Designing a minibinder against dihydromethanopterin reductase

The target, dihydromethanopterin reductase: MIDVRCICAIGQRGQLGLNGHLPWEGNTDPLFVEDVTRFFALTMGHVLIAGPKTVASVPEFAFKDRTIDVIRSHEDPEAVLKRYPGRRIFVGGGIAVWNVYAKYIQHWDVTRLPYDGEADRWFDPAWLVGGPLRS

The starting binder, 85 residues long: QELTKQQRLDRLFLGILDSTSAKAYRAMLPVIEYAARRPGSSPELKALHREFGAYVRNEARRLSPEQRRRRGEAFKRRYLALRAQ

Predicted complex (target, then binder):
Amino acid sequence: MIDVRCICAIGQRGQLGLNGHLPWEGNTDPLFVEDVTRFFALTMGHVLIAGPKTVASVPEFAFKDRTIDVIRSHEDPEAVLKRYPGRRIFVGGGIAVWNVYAKYIQHWDVTRLPYDGEADRWFDPAWLVGGPLRS
Amino acid sequence: QELTKQQRLDRLFLGILDSTSAKAYRAMLPVIEYAARRPGSSPELKALHREFGAYVRNEARRLSPEQRRRRGEAFKRRYLALRAQ
Repeated sequence: MIDVRCICAIGQRGQLGLNGHLPWEGNTDPLFVEDVTRFFALTMGHVLIAGPKTVASVPEFAFKDRTIDVIRSHEDPEAVLKRYPGRRIFVGGGIAVWNVYAKYIQHWDVTRLPYDGEADRWFDPAWLVGGPLRS
Repeated sequence: QELTKQQRLDRLFLGILDSTSAKAYRAMLPVIEYAARRPGSSPELKALHREFGAYVRNEARRLSPEQRRRRGEAFKRRYLALRAQ
């Protein structure tokens, strides 16, 4: 059985990134910090697959308490997912990875944060339509 | 039952303390600083987070990985003792 999930946060208008970073990176307000904390706590012990730029922003300690697989969007997604039978897999982005993997994501855990500033990467609502299950 | 906010913070902070990477510490400064000001934390726990934050900002980069490991272990022992209260 495949267990493929995504946890991500978006701004009020769907903002996902700015200049290669989260638009709210470094924000110390509780809601933003709690989102970061939730991400690491919920993915602990599981598999995180993500593109090279996304993984480059992952702190070194996270490699010790979860399995991180650096993947490219041109790799066969079914082959990648089959590397981890019986494991919970989180798809960690970026945009190109989500474009390829959206139809495999069975559960989207999307947090809307009170950010309404600039972005150059945006959540694509079409990702939600293509999955095997939606609720 | 799902993890509480404090349990999520516990998982993350203990992971940070097990690290020997000064870069990883600095990346997590927002979490450390949040923990130092969190309203539901005891004064002793807030002080621990403030001390660790200051250590990260002012000292950790100059230490060897082994020295950072020893310092992290000392912070971890103190953290676990306070959380057991």

The site centred on a target helix carrying Val33, Glu34, Thr37, Arg38, Phe40 and Ala41, together with nearby Pro59 and Phe61. The binder met it mainly through helices 1 and 2. Every structure and binding outcome here came from prediction, with nothing measured by experiment.

Each round made one or more swaps in the reference, the best design so far, which was initially the starting binder. Swaps always refer to binder residues.

Round 1. Val31Glu decreased predicted affinity. The valine, on helix 2, had rested against target Val33, and the variant could not be placed with confidence. A charged group probably made a poor partner for that nonpolar side chain.

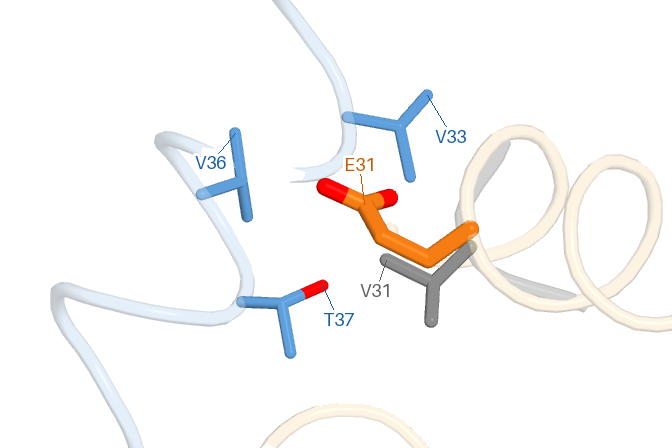
Val31Glu overlaid on the reference pose near target Val33, Val36 and Thr37, with the old side chain gray, the new one orange and target residues blue. These views use one predicted model apiece and draw its polar contacts as dashes; the discussion ignores those that don't recur across predictions.

Round 2. Ile16Ala, Met28Leu and Gln67Glu together gave a predicted loss. Binder Ile16 had touched target Phe61, and binder Met28 had reached target Phe40, Pro59 and Phe61, while position 67 had no stable contact. Poorer coverage of this hydrophobic patch was a plausible cause, but the new pose was uncertain and no swap could be singled out.

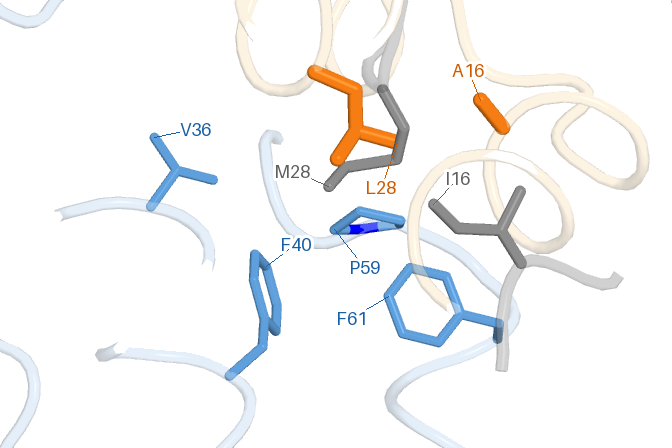
Met28Leu and Ile16Ala beside target Val36, Phe40, Pro59 and Phe61.

Round 3. With Lys5His, Met28Trp and Tyr34Trp, predicted affinity fell. Binder Lys5 had formed a salt bridge with target Glu34, to which binder Tyr34 also hydrogen-bonded. No reliable complex emerged, so disruption of those polar links and crowding by the tryptophans both remained possible.

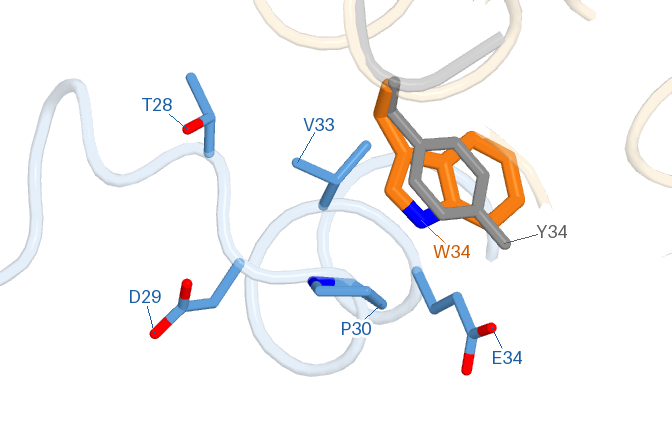
Tyr34Trp near target Pro30, Val33 and Glu34.

Round 4. Pro30Leu brought a predicted loss. This helix 2 proline had lain against Gly26 in a target loop. The leucine's placement was unresolved, though proline's compact ring or backbone constraint may have suited the close approach better.

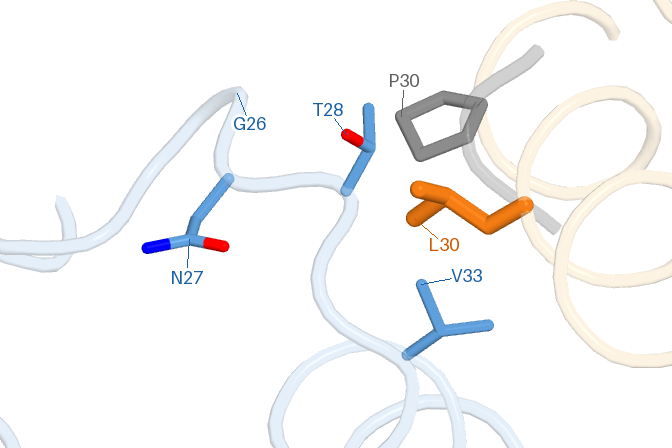
Pro30Leu with target Gly26, Asn27, Thr28 and Val33.

Round 5. The combination of Leu3Glu, Val31Leu and Tyr34Val lowered predicted affinity. Binder Leu3 had contacted target Ala41, and the other two positions had shared target Val33. Valine could not supply tyrosine's hydrogen bond to target Glu34, but with three swaps and no dependable pose, that was only one candidate explanation.

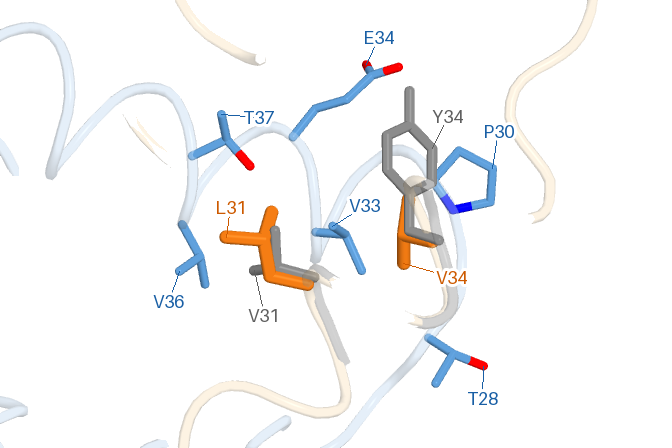
Tyr34Val and Val31Leu superimposed on the reference pose near target Pro30, Val33, Glu34 and Thr37.

Round 6. Met28Ile produced a predicted loss. The model did not settle on a binding arrangement. Isoleucine is hydrophobic too, but it is shorter and branches near the backbone, so it may have failed to span target Phe40, Pro59 and Phe61 as methionine had.

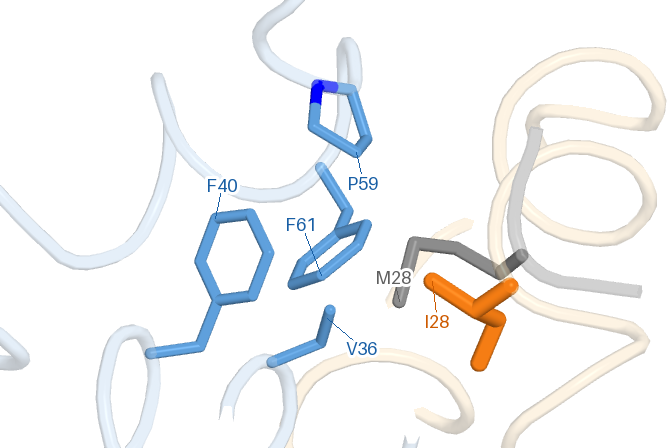
Met28Ile facing target Val36, Phe40, Pro59 and Phe61.

Round 7. Predicted affinity decreased with Met28Glu. New contacts could not be assigned, but a carboxylate in methionine's place would have shed water to face nonpolar rings. Taken with round 6, this suggested that the position needed both flexible reach and hydrophobic character.

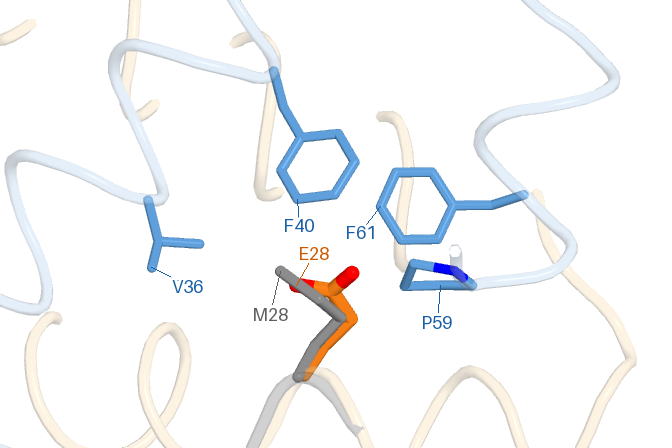
Met28Glu laid onto the reference pose beside target Phe40, Pro59 and Phe61.

Round 8. Ser21Arg, Ala27Lys and Arg37Pro led to a predicted loss. Binder Ser21 had sat against target Glu60, while positions 27 and 37 only grazed target Pro59 and Thr28, respectively. Proline might have distorted helix 2, or the longer basic side chains might have fitted badly; the complex was too uncertain to tell.

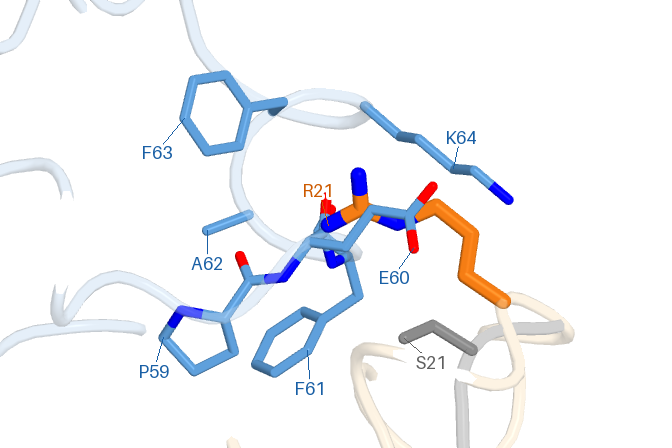
Ser21Arg overlaid on the reference pose along target Pro59 to Lys64.

Round 9. Ala24Ile reduced predicted affinity. The helix 2 alanine had just brushed target Pro59, Glu60 and Phe61. The variant lacked a trustworthy pose, perhaps because the gap was too narrow for a branched side chain.

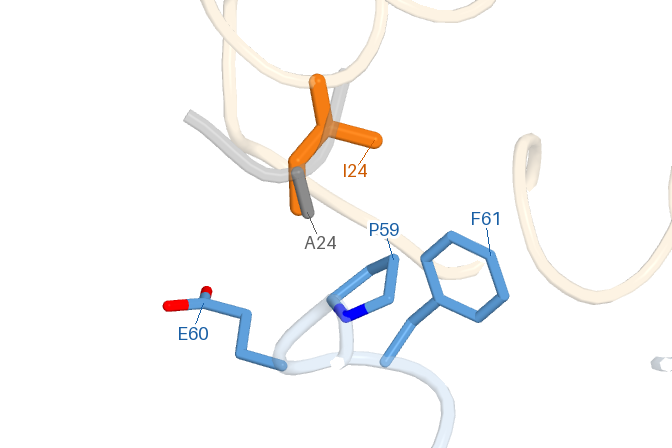
Ala24Ile next to target Pro59, Glu60 and Phe61.

Round 10. Arg8Lys resulted in a predicted loss. On helix 1, the arginine had leaned on target Arg38 and Ala41, bringing two positive charges close together. Lysine kept that charge and may have packed less well, although its contacts could not be established.

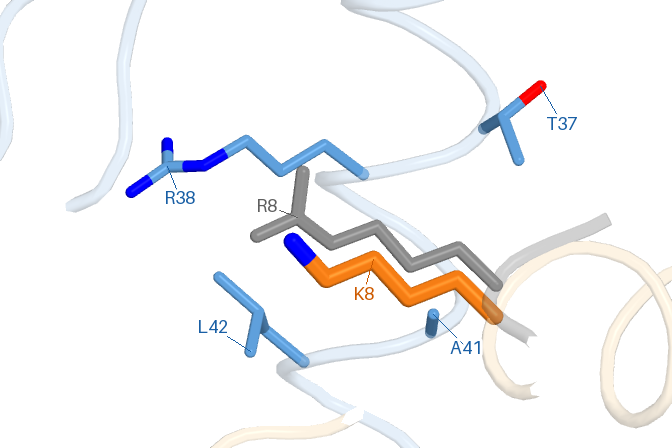
Arg8Lys among target Thr37, Arg38, Ala41 and Leu42.

Round 11. Arg8Asn increased predicted affinity, and this variant became the reference. Asparagine kept the contacts with target Arg38 and Ala41 and added target Thr37. A short, neutral side chain probably relieved the repulsion that arginine and lysine would both face. Elsewhere, binder Val31 gained a contact with target Thr37 as binder Leu9 lost one, and binder Pro30 left target Gly26.

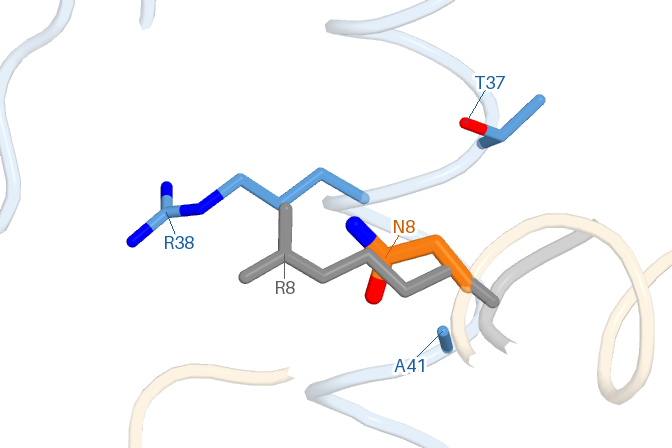
Arg8Asn among target Thr37, Arg38 and Ala41.

Round 12. Asn8Tyr caused a large predicted loss. Asparagine's fit against target Thr37, Arg38 and Ala41 gave way to an ill-defined complex. Neutrality alone was evidently insufficient, and the aromatic ring was likely too bulky.

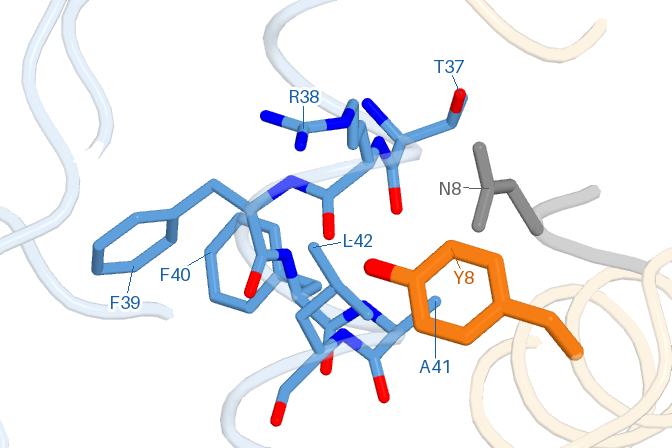
Asn8Tyr superimposed on the reference pose along target Thr37 to Leu42.

Round 13. With Tyr79Phe, predicted affinity dropped sharply. This helix 4 residue had made no lasting contact with the target, and the variant could not be positioned reliably. The contacts did not explain why removing one hydroxyl mattered.

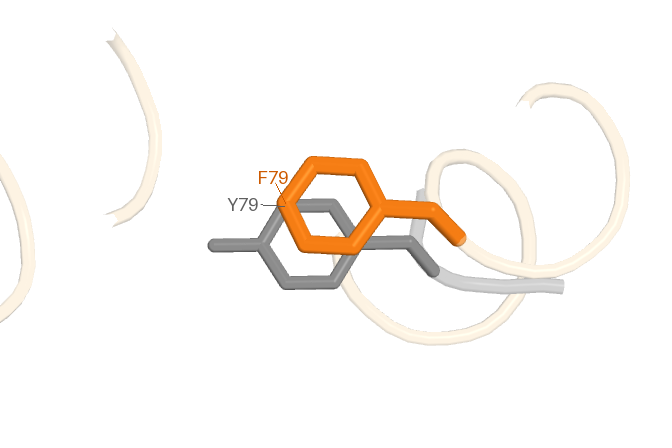
Tyr79Phe, with no target residue close enough to show.

Round 14. Gln1His gave a large predicted gain and was carried forward alongside Asn8. Neither residue at this terminal position engaged the target consistently. Binder Ala24 now met target Phe61, and binder Val31 lost its contact with target Thr37, but these remote shifts did not clearly account for the gain.

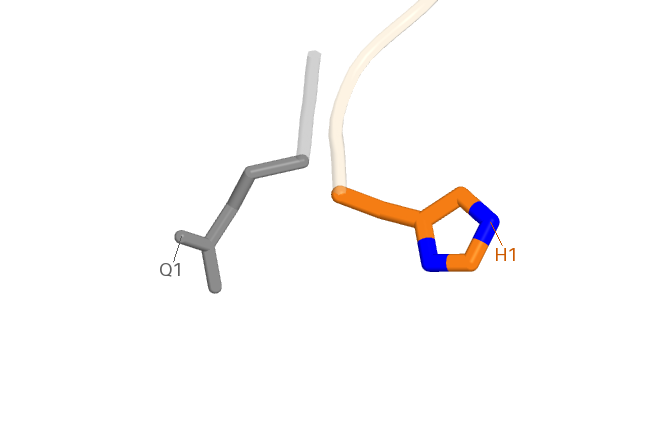
Gln1His, with no target residue close enough to show.

Round 15. Tyr79Phe, now made in the His1 reference, again brought a large predicted loss. As before, there was no steady contact to lose and no convincing pose afterwards. The hydroxyl may have supported the binder's own fold, though this remained conjecture.

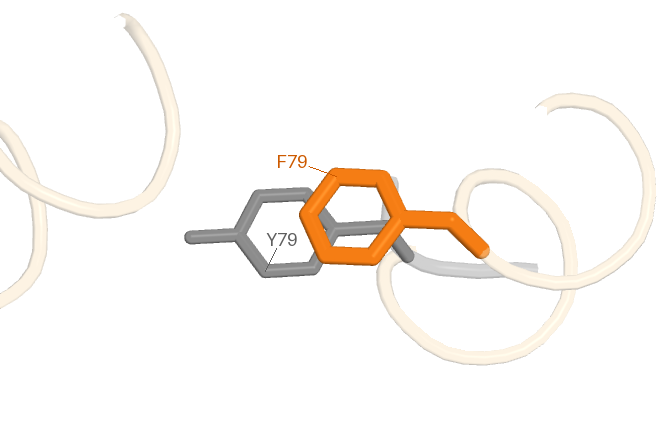
Tyr79Phe, with no target residue within drawing range.

Round 16. Leu9Gln, Arg11Phe and Ala24Ile greatly decreased predicted affinity. Binder Leu9 had only skimmed target Thr37, whereas binder Arg11 had touched target Ala41 and Met44 and hydrogen-bonded to the former's backbone. Phenylalanine's side chain could not make that bond, and Ala24Ile, beside target Phe61, had been unfavorable alone in round 9. The pose was indeterminate, and each swap's share unknown.

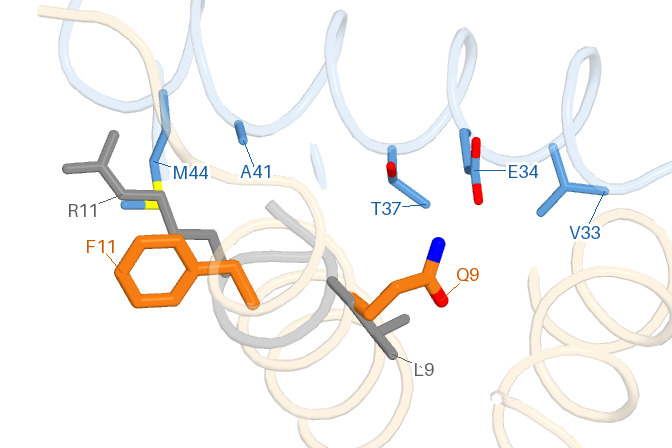
Arg11Phe and Leu9Gln laid onto the reference pose near target Thr37, Ala41 and Met44.

Round 17. Lys5Pro, Gly15Asp and Ala27Gln increased predicted affinity, and all three entered the reference. Binder Pro5 still touched target Glu34, without the salt bridge. Binder Asp15 lay against target Phe61, which glycine had scarcely reached, though it came near the like charge of target Asp65. Binder Gln27, where alanine had no regular contact, met target Pro59 and hydrogen-bonded to the backbone of target Ser57. Elsewhere, binder Glu2, Leu9 and Met28 picked up target Leu42, Thr37 and Phe40, respectively. Binder Leu3 and Asn8 lost touch with target Ala41 and Arg38, respectively, and binder Arg11 lost its hydrogen bond. The additions apparently outweighed the losses, but no single swap could be credited.

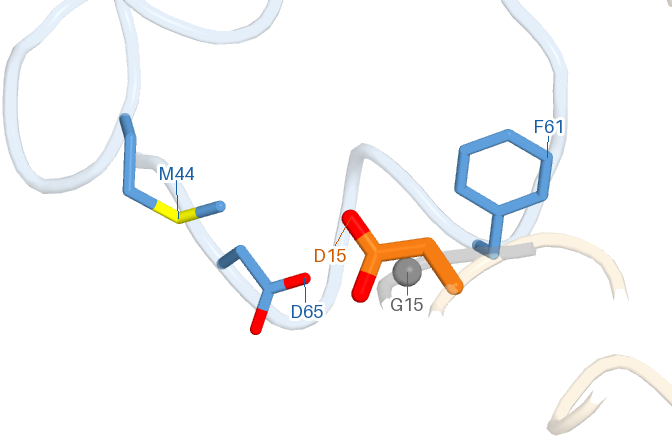
Gly15Asp beside target Met44, Phe61 and Asp65.

Round 18. Leu12Val produced a large predicted loss. From helix 1, leucine had bridged target Thr37, Phe40 and Phe61; valine, one carbon shorter, reached only the first two. Binder Ser19 also parted from target Phe61, and binder Glu2 and Leu9 lost the packing gained in round 17. Renewed contacts of binder Asn8 with target Arg38 and binder Arg11 with target Ala41 did not compensate, suggesting that reaching target Phe61 mattered more.

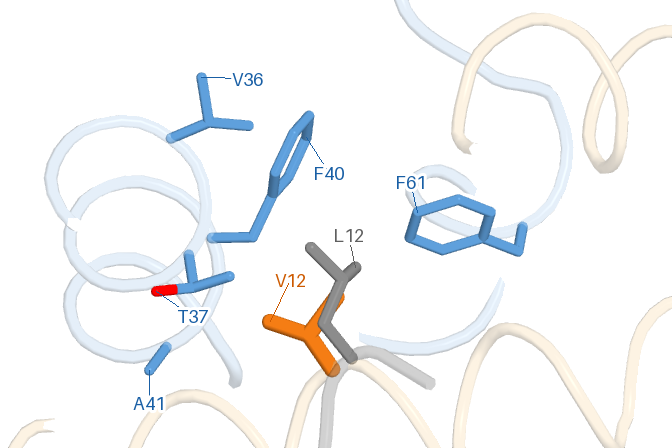
Leu12Val facing target Thr37, Phe40, Ala41 and Phe61.

The best design overall came from round 17. It carried Gln1His, Lys5Pro, Arg8Asn, Gly15Asp and Ala27Gln, for a large predicted gain over the start.

Its sequence: HELTPQQNLDRLFLDILDSTSAKAYRQMLPVIEYAARRPGSSPELKALHREFGAYVRNEARRLSPEQRRRRGEAFKRRYLALRAQ

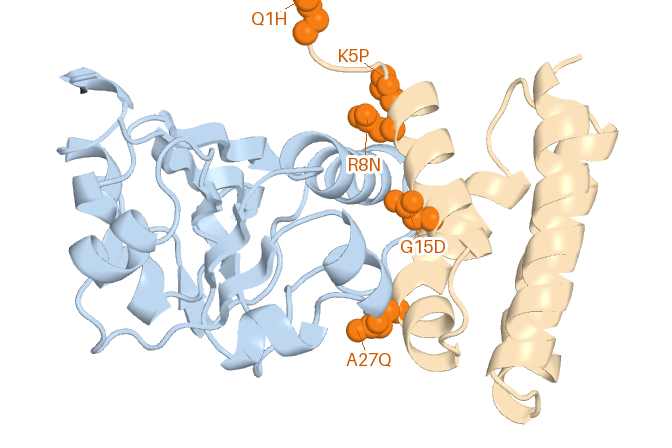
The whole final complex, with the target pale blue, the binder pale orange and side chains that differ from the start as orange spheres.

Against this target, the predictions favored close hydrophobic coverage of Phe40, Pro59 and Phe61. On the binder, that meant leucine's reach at position 12, flexible methionine at 28 and small alanine at 24, with Ile16 alongside. Binder Pro30 and nonpolar Val31 covered target Gly26 and Val33. Position 8, near target Arg38, did best with short, neutral asparagine.

Polar links lined the edges of the favored model: binder Glu2 to target Arg38, binder Gln27 to the backbone of target Ser57, binder Tyr34 to target Glu34, and binder Arg37 to target Thr28. None was tested in isolation. The predictions also preferred binder His1 and Tyr79, for reasons the contacts left open. They disfavored positive charge or a bulky ring at binder position 8, a shorter side chain at 12, extra bulk at 24 or 30, early branching at 28, and negative charge at 28 or 31.